The target is a Nif11 domain-containing protein from Pseudoalteromonas, or possibly one domain of it.

Target sequence: MGLNSNGLKQFSENLKKLQNKQSVPLDDLMTDKFIADNTHHKTFEKLLNASGYSVETESDFEVIPDDKWDIHIANCTNFSSWQEMQQAAANEYVSKQLLG

Starting antibody Fv, with heavy chain (HC) and light chain (LC) each numbered sequentially: VH: EVQLVESGGDLVKPGGSLKLSCAASGFTFSNFWMSWVRQTPDKRLEWVATIDKYGSDTYYPDSVKGRFTISRDNAKNTLYLQMSSLKSEDSAMYYCARVDSGSNGRLAYWGQGTLVTVSA VL: DIVMTQSPSSLTVTAGEKVTMSCTSSQSLVDEDDGDITLTWYQQKPGQPPKVLIYWADDRDSGVPDRFTGSGSGTDFTLTISSVQAEDLAVYYCQNYLNNVLTFGGGTKLELK

Structure prediction before any mutation:
């Protein structure tokens, strides 16, 4: 489902504006195009690996401290925090759904 | 709409000083690293300076290091380039550019440029 | 320091022709950890600032026609225009980013007959 409960919650809230289901997977949100356009990495998996955490499962991601993850995001992306990144990804996902 | 508008280009004599400004709009300015890039009359592009999103770290090539200072005011959405000890080889169109993909160095948006001419 | 060398410096072609131009780096641009390449191609049309065409060596930027293709790895990179159109009249630059240093190639000017 989601790898970060705060990020999943924020994504779900953003989707309510478009009447989409809150169950959109993080992988569908963090597309290769979105990541390559907005970060130092080409894929979300590479962005995760650059954090220095070994992430094979959702539970591995959940143990990353929120503040350390936000610093990683701020250093490697066009965003200042994980929440901002998720919002931008959700907005792009939503715009794609509206434009077809 | 992302917009970058440079100003402050002028005709100056060798040894002179000049301060360029770049007004940014249409995006969250404080999320992005910013660069100055110049284009000389022979159409070559030359990187001049980069500043991180916080204004804490700055980077320069040897050709301008010690003479040029990049700075930013995130409250005013404005990027600056203070130039001193100007030389004839500094004559160029100076572009303000937004650095996308974090610190990856891709210059996704450029302004229209401001012309600096250094001539005796 | 990295040196980026572009060739040829100028090309004159007929609309509809295939065009190939090269960008060569003095050292490998392949990231040793993830294999990715921080090479960007820019197009600068007359009277305009440069615009991103290709990033990550082979990814087209949004809105760039698919007649533009980036390729290459290591030190040797190519921009190909499969069928040149009148609007493609421009100077094309490659650029690398390493250790907070941005380095541009000298450019390839594309002219149409």

Every structure here is a prediction, and every effect on binding is computed from those structures rather than measured.

The first round changes LC Trp56 to Tyr in CDR-L2. The tryptophan hydrogen-bonds to the backbone of target Ala36 and lies against His40, His41 and Lys42. The replacement is predicted to compromise affinity, so the starting design remains the template. The variant has no reliable placement; the smaller ring may cover this patch less well in this setting.

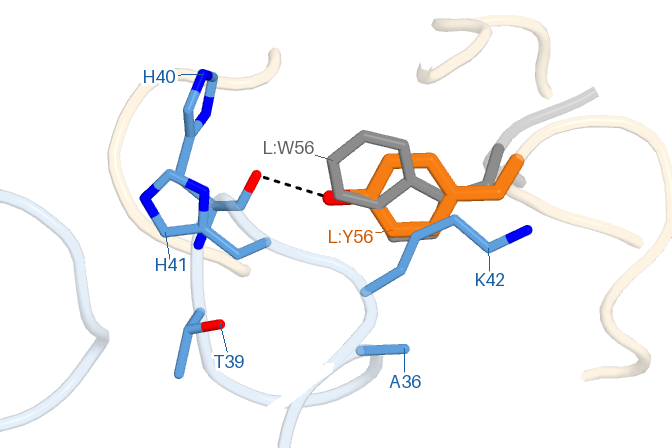
LC Trp56 to Tyr near target Ala36 and His40 to Lys42, with the old side chain gray, the new one orange and the target blue. In every panel, a dashed line is a polar contact in that particular model; the text follows the consensus of the predictions, so the two can differ.

Next comes LC Asp34 to Ser in CDR-L1, where the aspartate rests against target Lys46 and hydrogen-bonds to it through its own backbone. The expected consequence is weakened binding, and the template stands. The complex becomes uncertain, perhaps because serine offers the lysine neither a negative charge nor much surface.

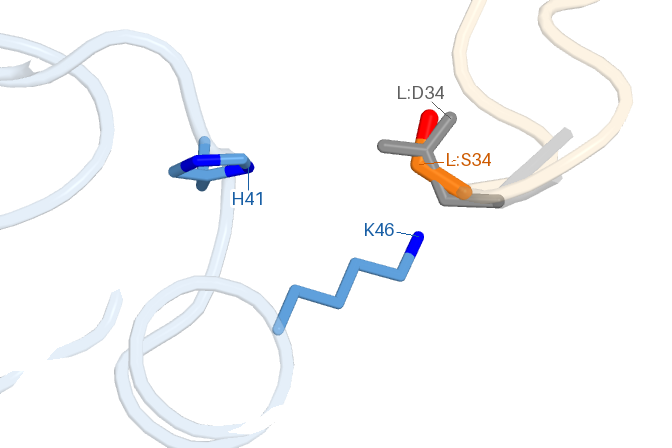
LC Asp34 to Ser, with target His41 and Lys46.

The third round tries LC Trp56 to Val, again at the ring touching target Ala36 and His40 to Lys42. This is predicted to weaken binding greatly and is dropped. No convincing pose emerges. A short, branched side chain probably cannot stand in for a broad aromatic face.

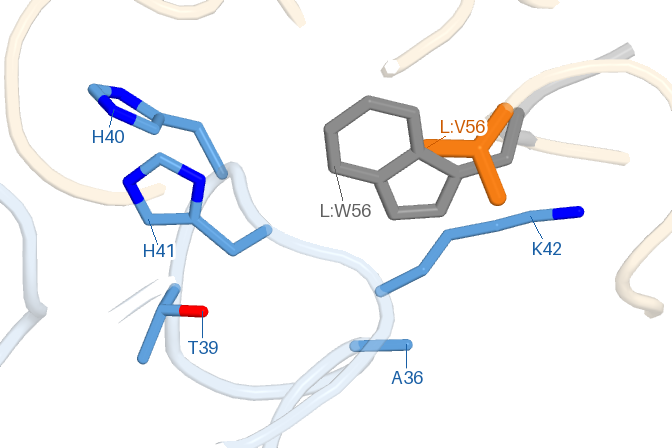
LC Trp56 to Val, with target Ala36 and His40 to Lys42.

HC Gly102 to Ala alters a CDR-H3 residue that only grazes target Cys76, Thr77 and Asn78. Against the template it likely wins on binding, and it is carried forward. The alanine packs against target His40, and the interface shifts. HC Asn31 gains packing on target Asn78 and Phe79, and the HC Asp100 backbone bonds to Asn78. Meanwhile LC Asp34 stops packing on target Lys46, and LC Trp56 loses its Ala36 bond and His40 packing. The methyl group may both fill a gap and steady the loop.

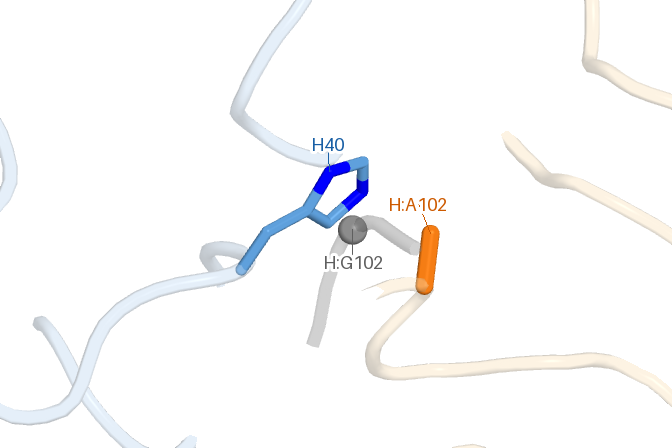
HC Gly102 to Ala beside target His40, with the old binder laid onto the new pose.

In CDR-H2, HC Tyr54 to Phe removes the hydroxyl from a residue that hydrogen-bonds to target Asn75. The replacement spares modelled affinity, and the tyrosine stays. Phenylalanine only brushes Asn75, which suggests that the bond contributes little.

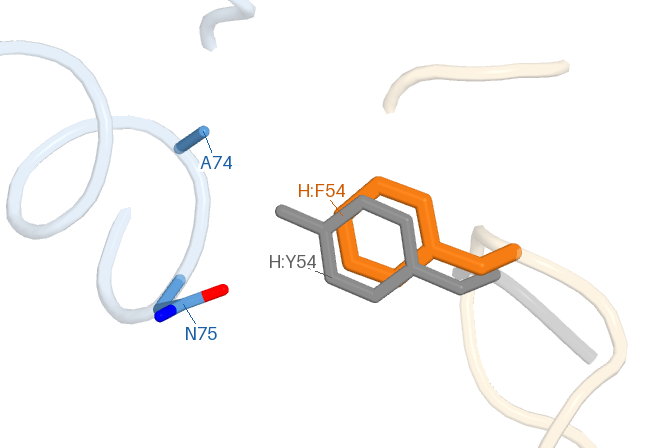
HC Tyr54 to Phe, with target Ala74 and Asn75.

HC Ala102 to Pro revisits the residue now lying against target His40. The predicted consequence is preserved binding, leaving the template as it is. Proline makes the same contact, so either compact, nonpolar side chain seems to serve.

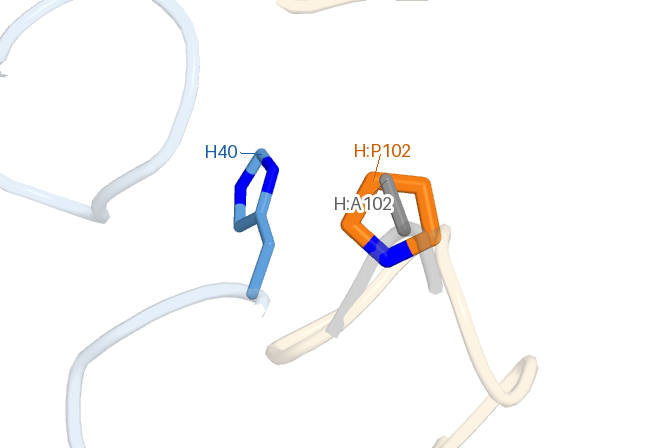
HC Ala102 to Pro, with target His40.

The seventh round repeats LC Trp56 to Tyr on the current template, where the tryptophan packs only on target Lys42. Here it is predicted to strengthen binding, and it joins the template. Tyrosine keeps the Lys42 packing, so the contacts alone do not explain the gain. The contrast with the first round suggests that the shift brought by HC Ala102 makes the larger ring unnecessary.

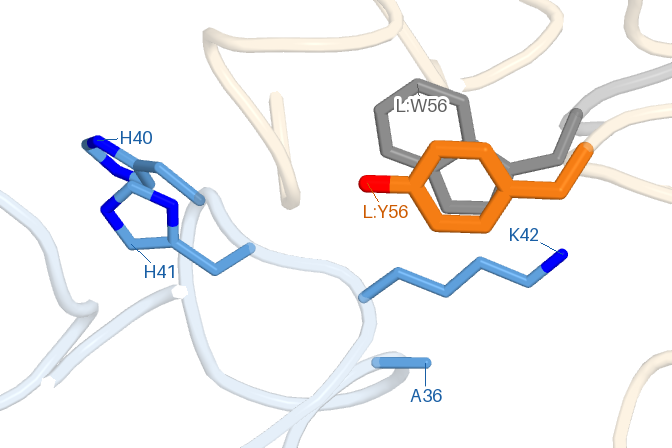
LC Trp56 to Tyr, with target Ala36, His40, His41 and Lys42.

HC Asn31 to Asp puts a charge on a CDR-H1 residue that packs on target Asn78 and Phe79 and hydrogen-bonds to Glu84 and the Asn78 backbone. It likely loses on binding by a wide margin and is set aside. The variant cannot be placed with confidence. Aspartate lacks the amide's hydrogen-bond donor and would probably repel Glu84.

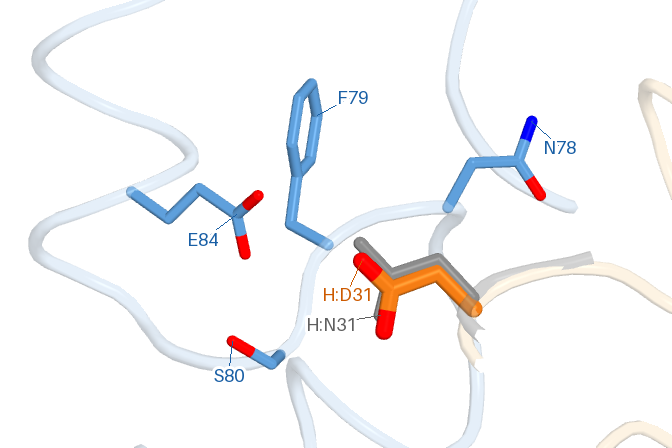
HC Asn31 to Asp laid onto the earlier pose, with target Asn78, Phe79, Ser80 and Glu84.

HC Tyr54 to Ser takes the ring from the residue bonded to target Asn75. The replacement compromises predicted affinity and is not kept. Serine makes no lasting contact with the target. Since phenylalanine is tolerated, the ring seems to matter more than the hydroxyl.

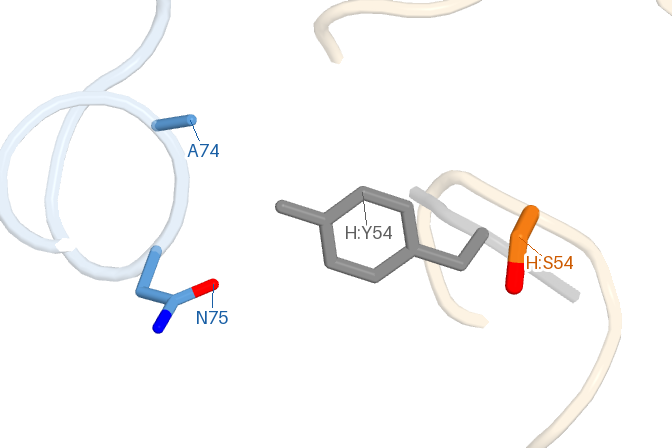
HC Tyr54 to Ser, with target Ala74 and Asn75.

Back in CDR-H3, HC Ser101 to Pro changes a residue in light contact with target Thr39 and His40. The computed consequence is greatly weakened binding, so serine remains. Proline packs on target Asn38 and Thr39, LC Tyr56 bonds to the His40 backbone, and LC Asp59 forms a salt bridge with Lys42. However, hydrogen bonds disappear from HC Tyr54 to target Asn75, HC Asp100 to Asn78 and HC Ser103 to His40. Proline's rigid backbone may distort the loop, costing more than the new contacts repay.

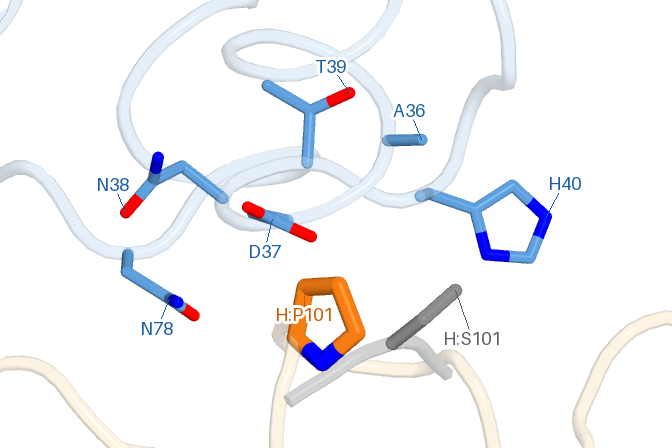
HC Ser101 to Pro, with target Ala36 to His40 and Asn78.

HC Trp33 to Ser shrinks a CDR-H1 residue that just reaches target His40. It is predicted to weaken binding severely and is discarded. No dependable pose results. So slight a contact hardly explains the loss, but the tryptophan may also support the neighboring binder loops.

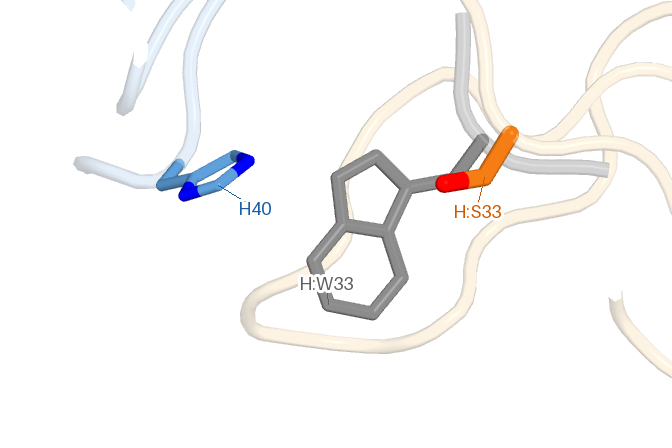
HC Trp33 to Ser, with target His40.

LC Asp34 to Glu lengthens an acid whose only contact is now its backbone bond to target Lys46. Against the template it likely wins on binding, and it is adopted. Glutamate keeps that bond, restores packing on Lys46 and adds a hydrogen bond to target His41. The extra methylene appears to supply reach that aspartate and serine lack.

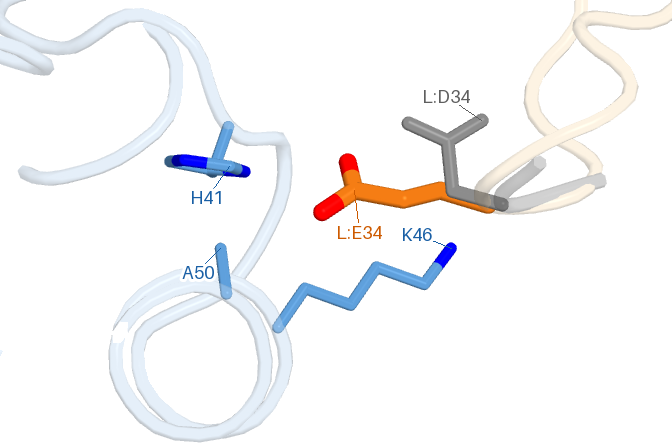
LC Asp34 to Glu, with target His41, Lys46 and Ala50.

HC Phe32 to Asn replaces a CDR-H1 ring that sits against target Asn78. The replacement sharply compromises predicted affinity, and the template is unchanged. The binding pose is unresolved. A small polar amide probably cannot match the ring's packing or its support of the loop.

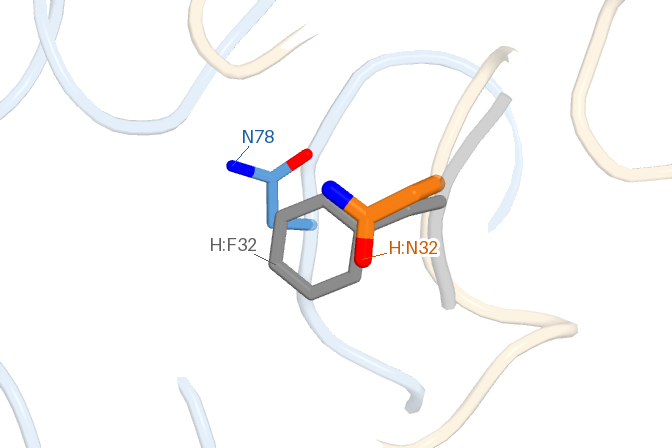
HC Phe32 to Asn, with target Asn78.

In CDR-L2, LC Ser62 to Arg changes a residue hydrogen-bonded to target Lys33. The expected consequence is preserved binding, and serine is retained. Arginine forms a salt bridge with target Asp37 instead, while the LC Arg60 backbone picks up Lys33. The exchanged contacts seem to be of similar value.

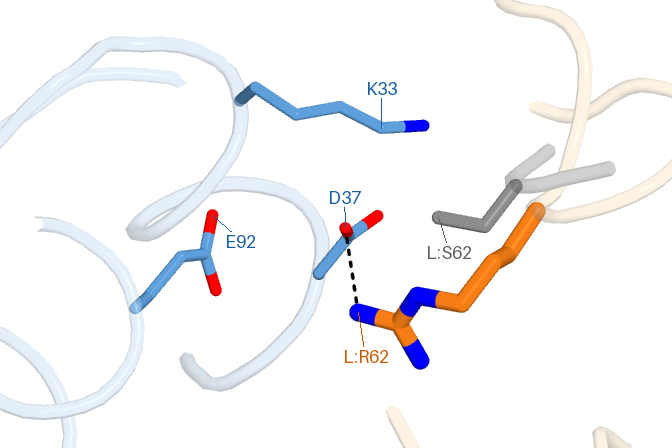
LC Ser62 to Arg, with target Lys33, Asp37 and Glu92.

Nearby, LC Arg60 to Lys swaps a residue at the fringe of target Lys33. It is predicted to leave binding about the same and is not taken up. Lysine keeps the charge and the marginal contact, so little appears to change.

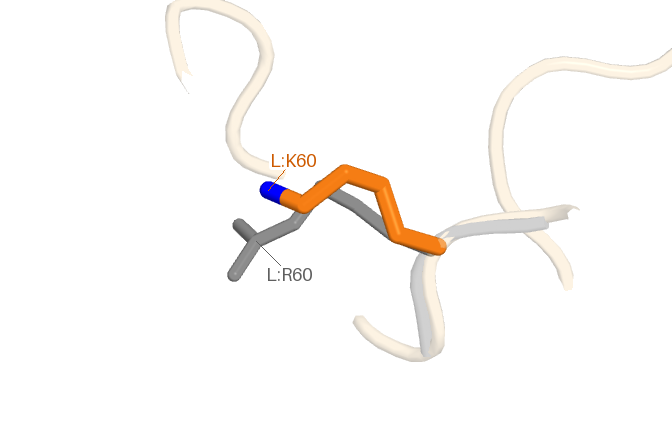
LC Arg60 to Lys, with no target residue near enough to draw.

HC Ala102 to Gly removes the methyl group packed against target His40. Against the template it likely loses on binding, so alanine stays. Glycine scarcely meets His40, and LC Asp36 no longer packs on target Lys46. This supports the inference that a small side chain here helps seat the wider interface.

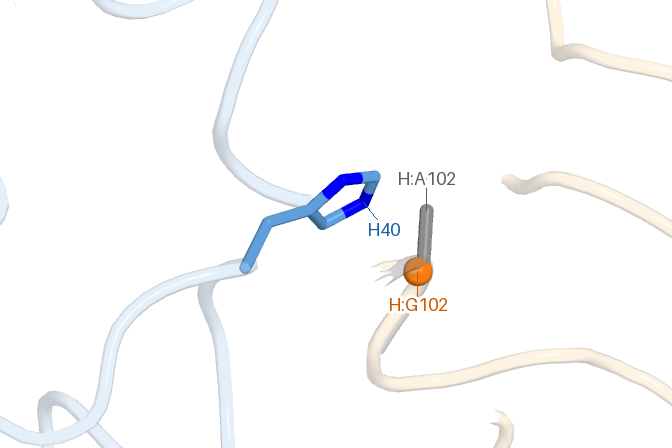
HC Ala102 to Gly, with target His40.

The best design overall combines HC Gly102 to Ala, LC Trp56 to Tyr and LC Asp34 to Glu. It is predicted to bind far better than the start, with moderate confidence in the modelled interface.

Final sequence: VH: EVQLVESGGDLVKPGGSLKLSCAASGFTFSNFWMSWVRQTPDKRLEWVATIDKYGSDTYYPDSVKGRFTISRDNAKNTLYLQMSSLKSEDSAMYYCARVDSASNGRLAYWGQGTLVTVSA VL: DIVMTQSPSSLTVTAGEKVTMSCTSSQSLVDEDEGDITLTWYQQKPGQPPKVLIYYADDRDSGVPDRFTGSGSGTDFTLTISSVQAEDLAVYYCQNYLNNVLTFGGGTKLELK

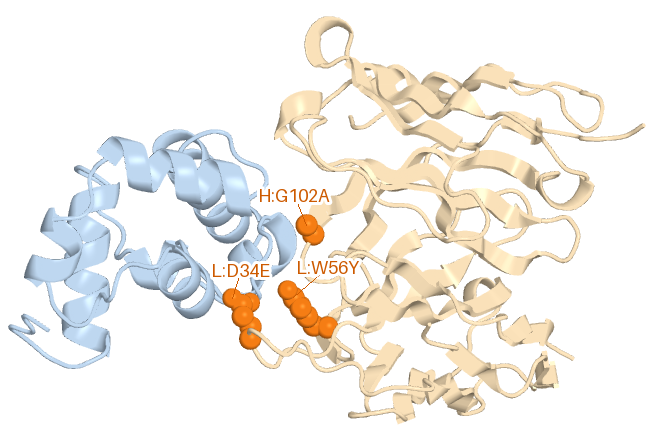
The final complex, with the target pale blue, the binder pale orange and the replaced side chains as orange spheres.

The predictions favor a binder that grips two target loops and their flanking helices. Around target His40, they favor a compact nonpolar residue at HC 102 and tryptophan at HC 33, with HC Ser103 and HC Arg106 bonding to the target backbone. Along target Ala74 to Glu84, they favor a neutral amide at HC 31 and aromatic rings at HC 32 and HC 54, with HC Lys53 bonding to the backbone. Target His41, Lys42 and Lys46 suit the acids LC Glu34 and LC Asp36, while target Ala36 and Lys42 suit an aromatic at LC 56, preferably tyrosine once HC Ala102 is present. LC 60 and LC 62 tolerate the replacements tried.

The models argue against an acid facing target Glu84, proline at HC 101, glycine at HC 102, serine at LC 34, and small side chains in place of these aromatics, even where a ring's direct contact looks slight.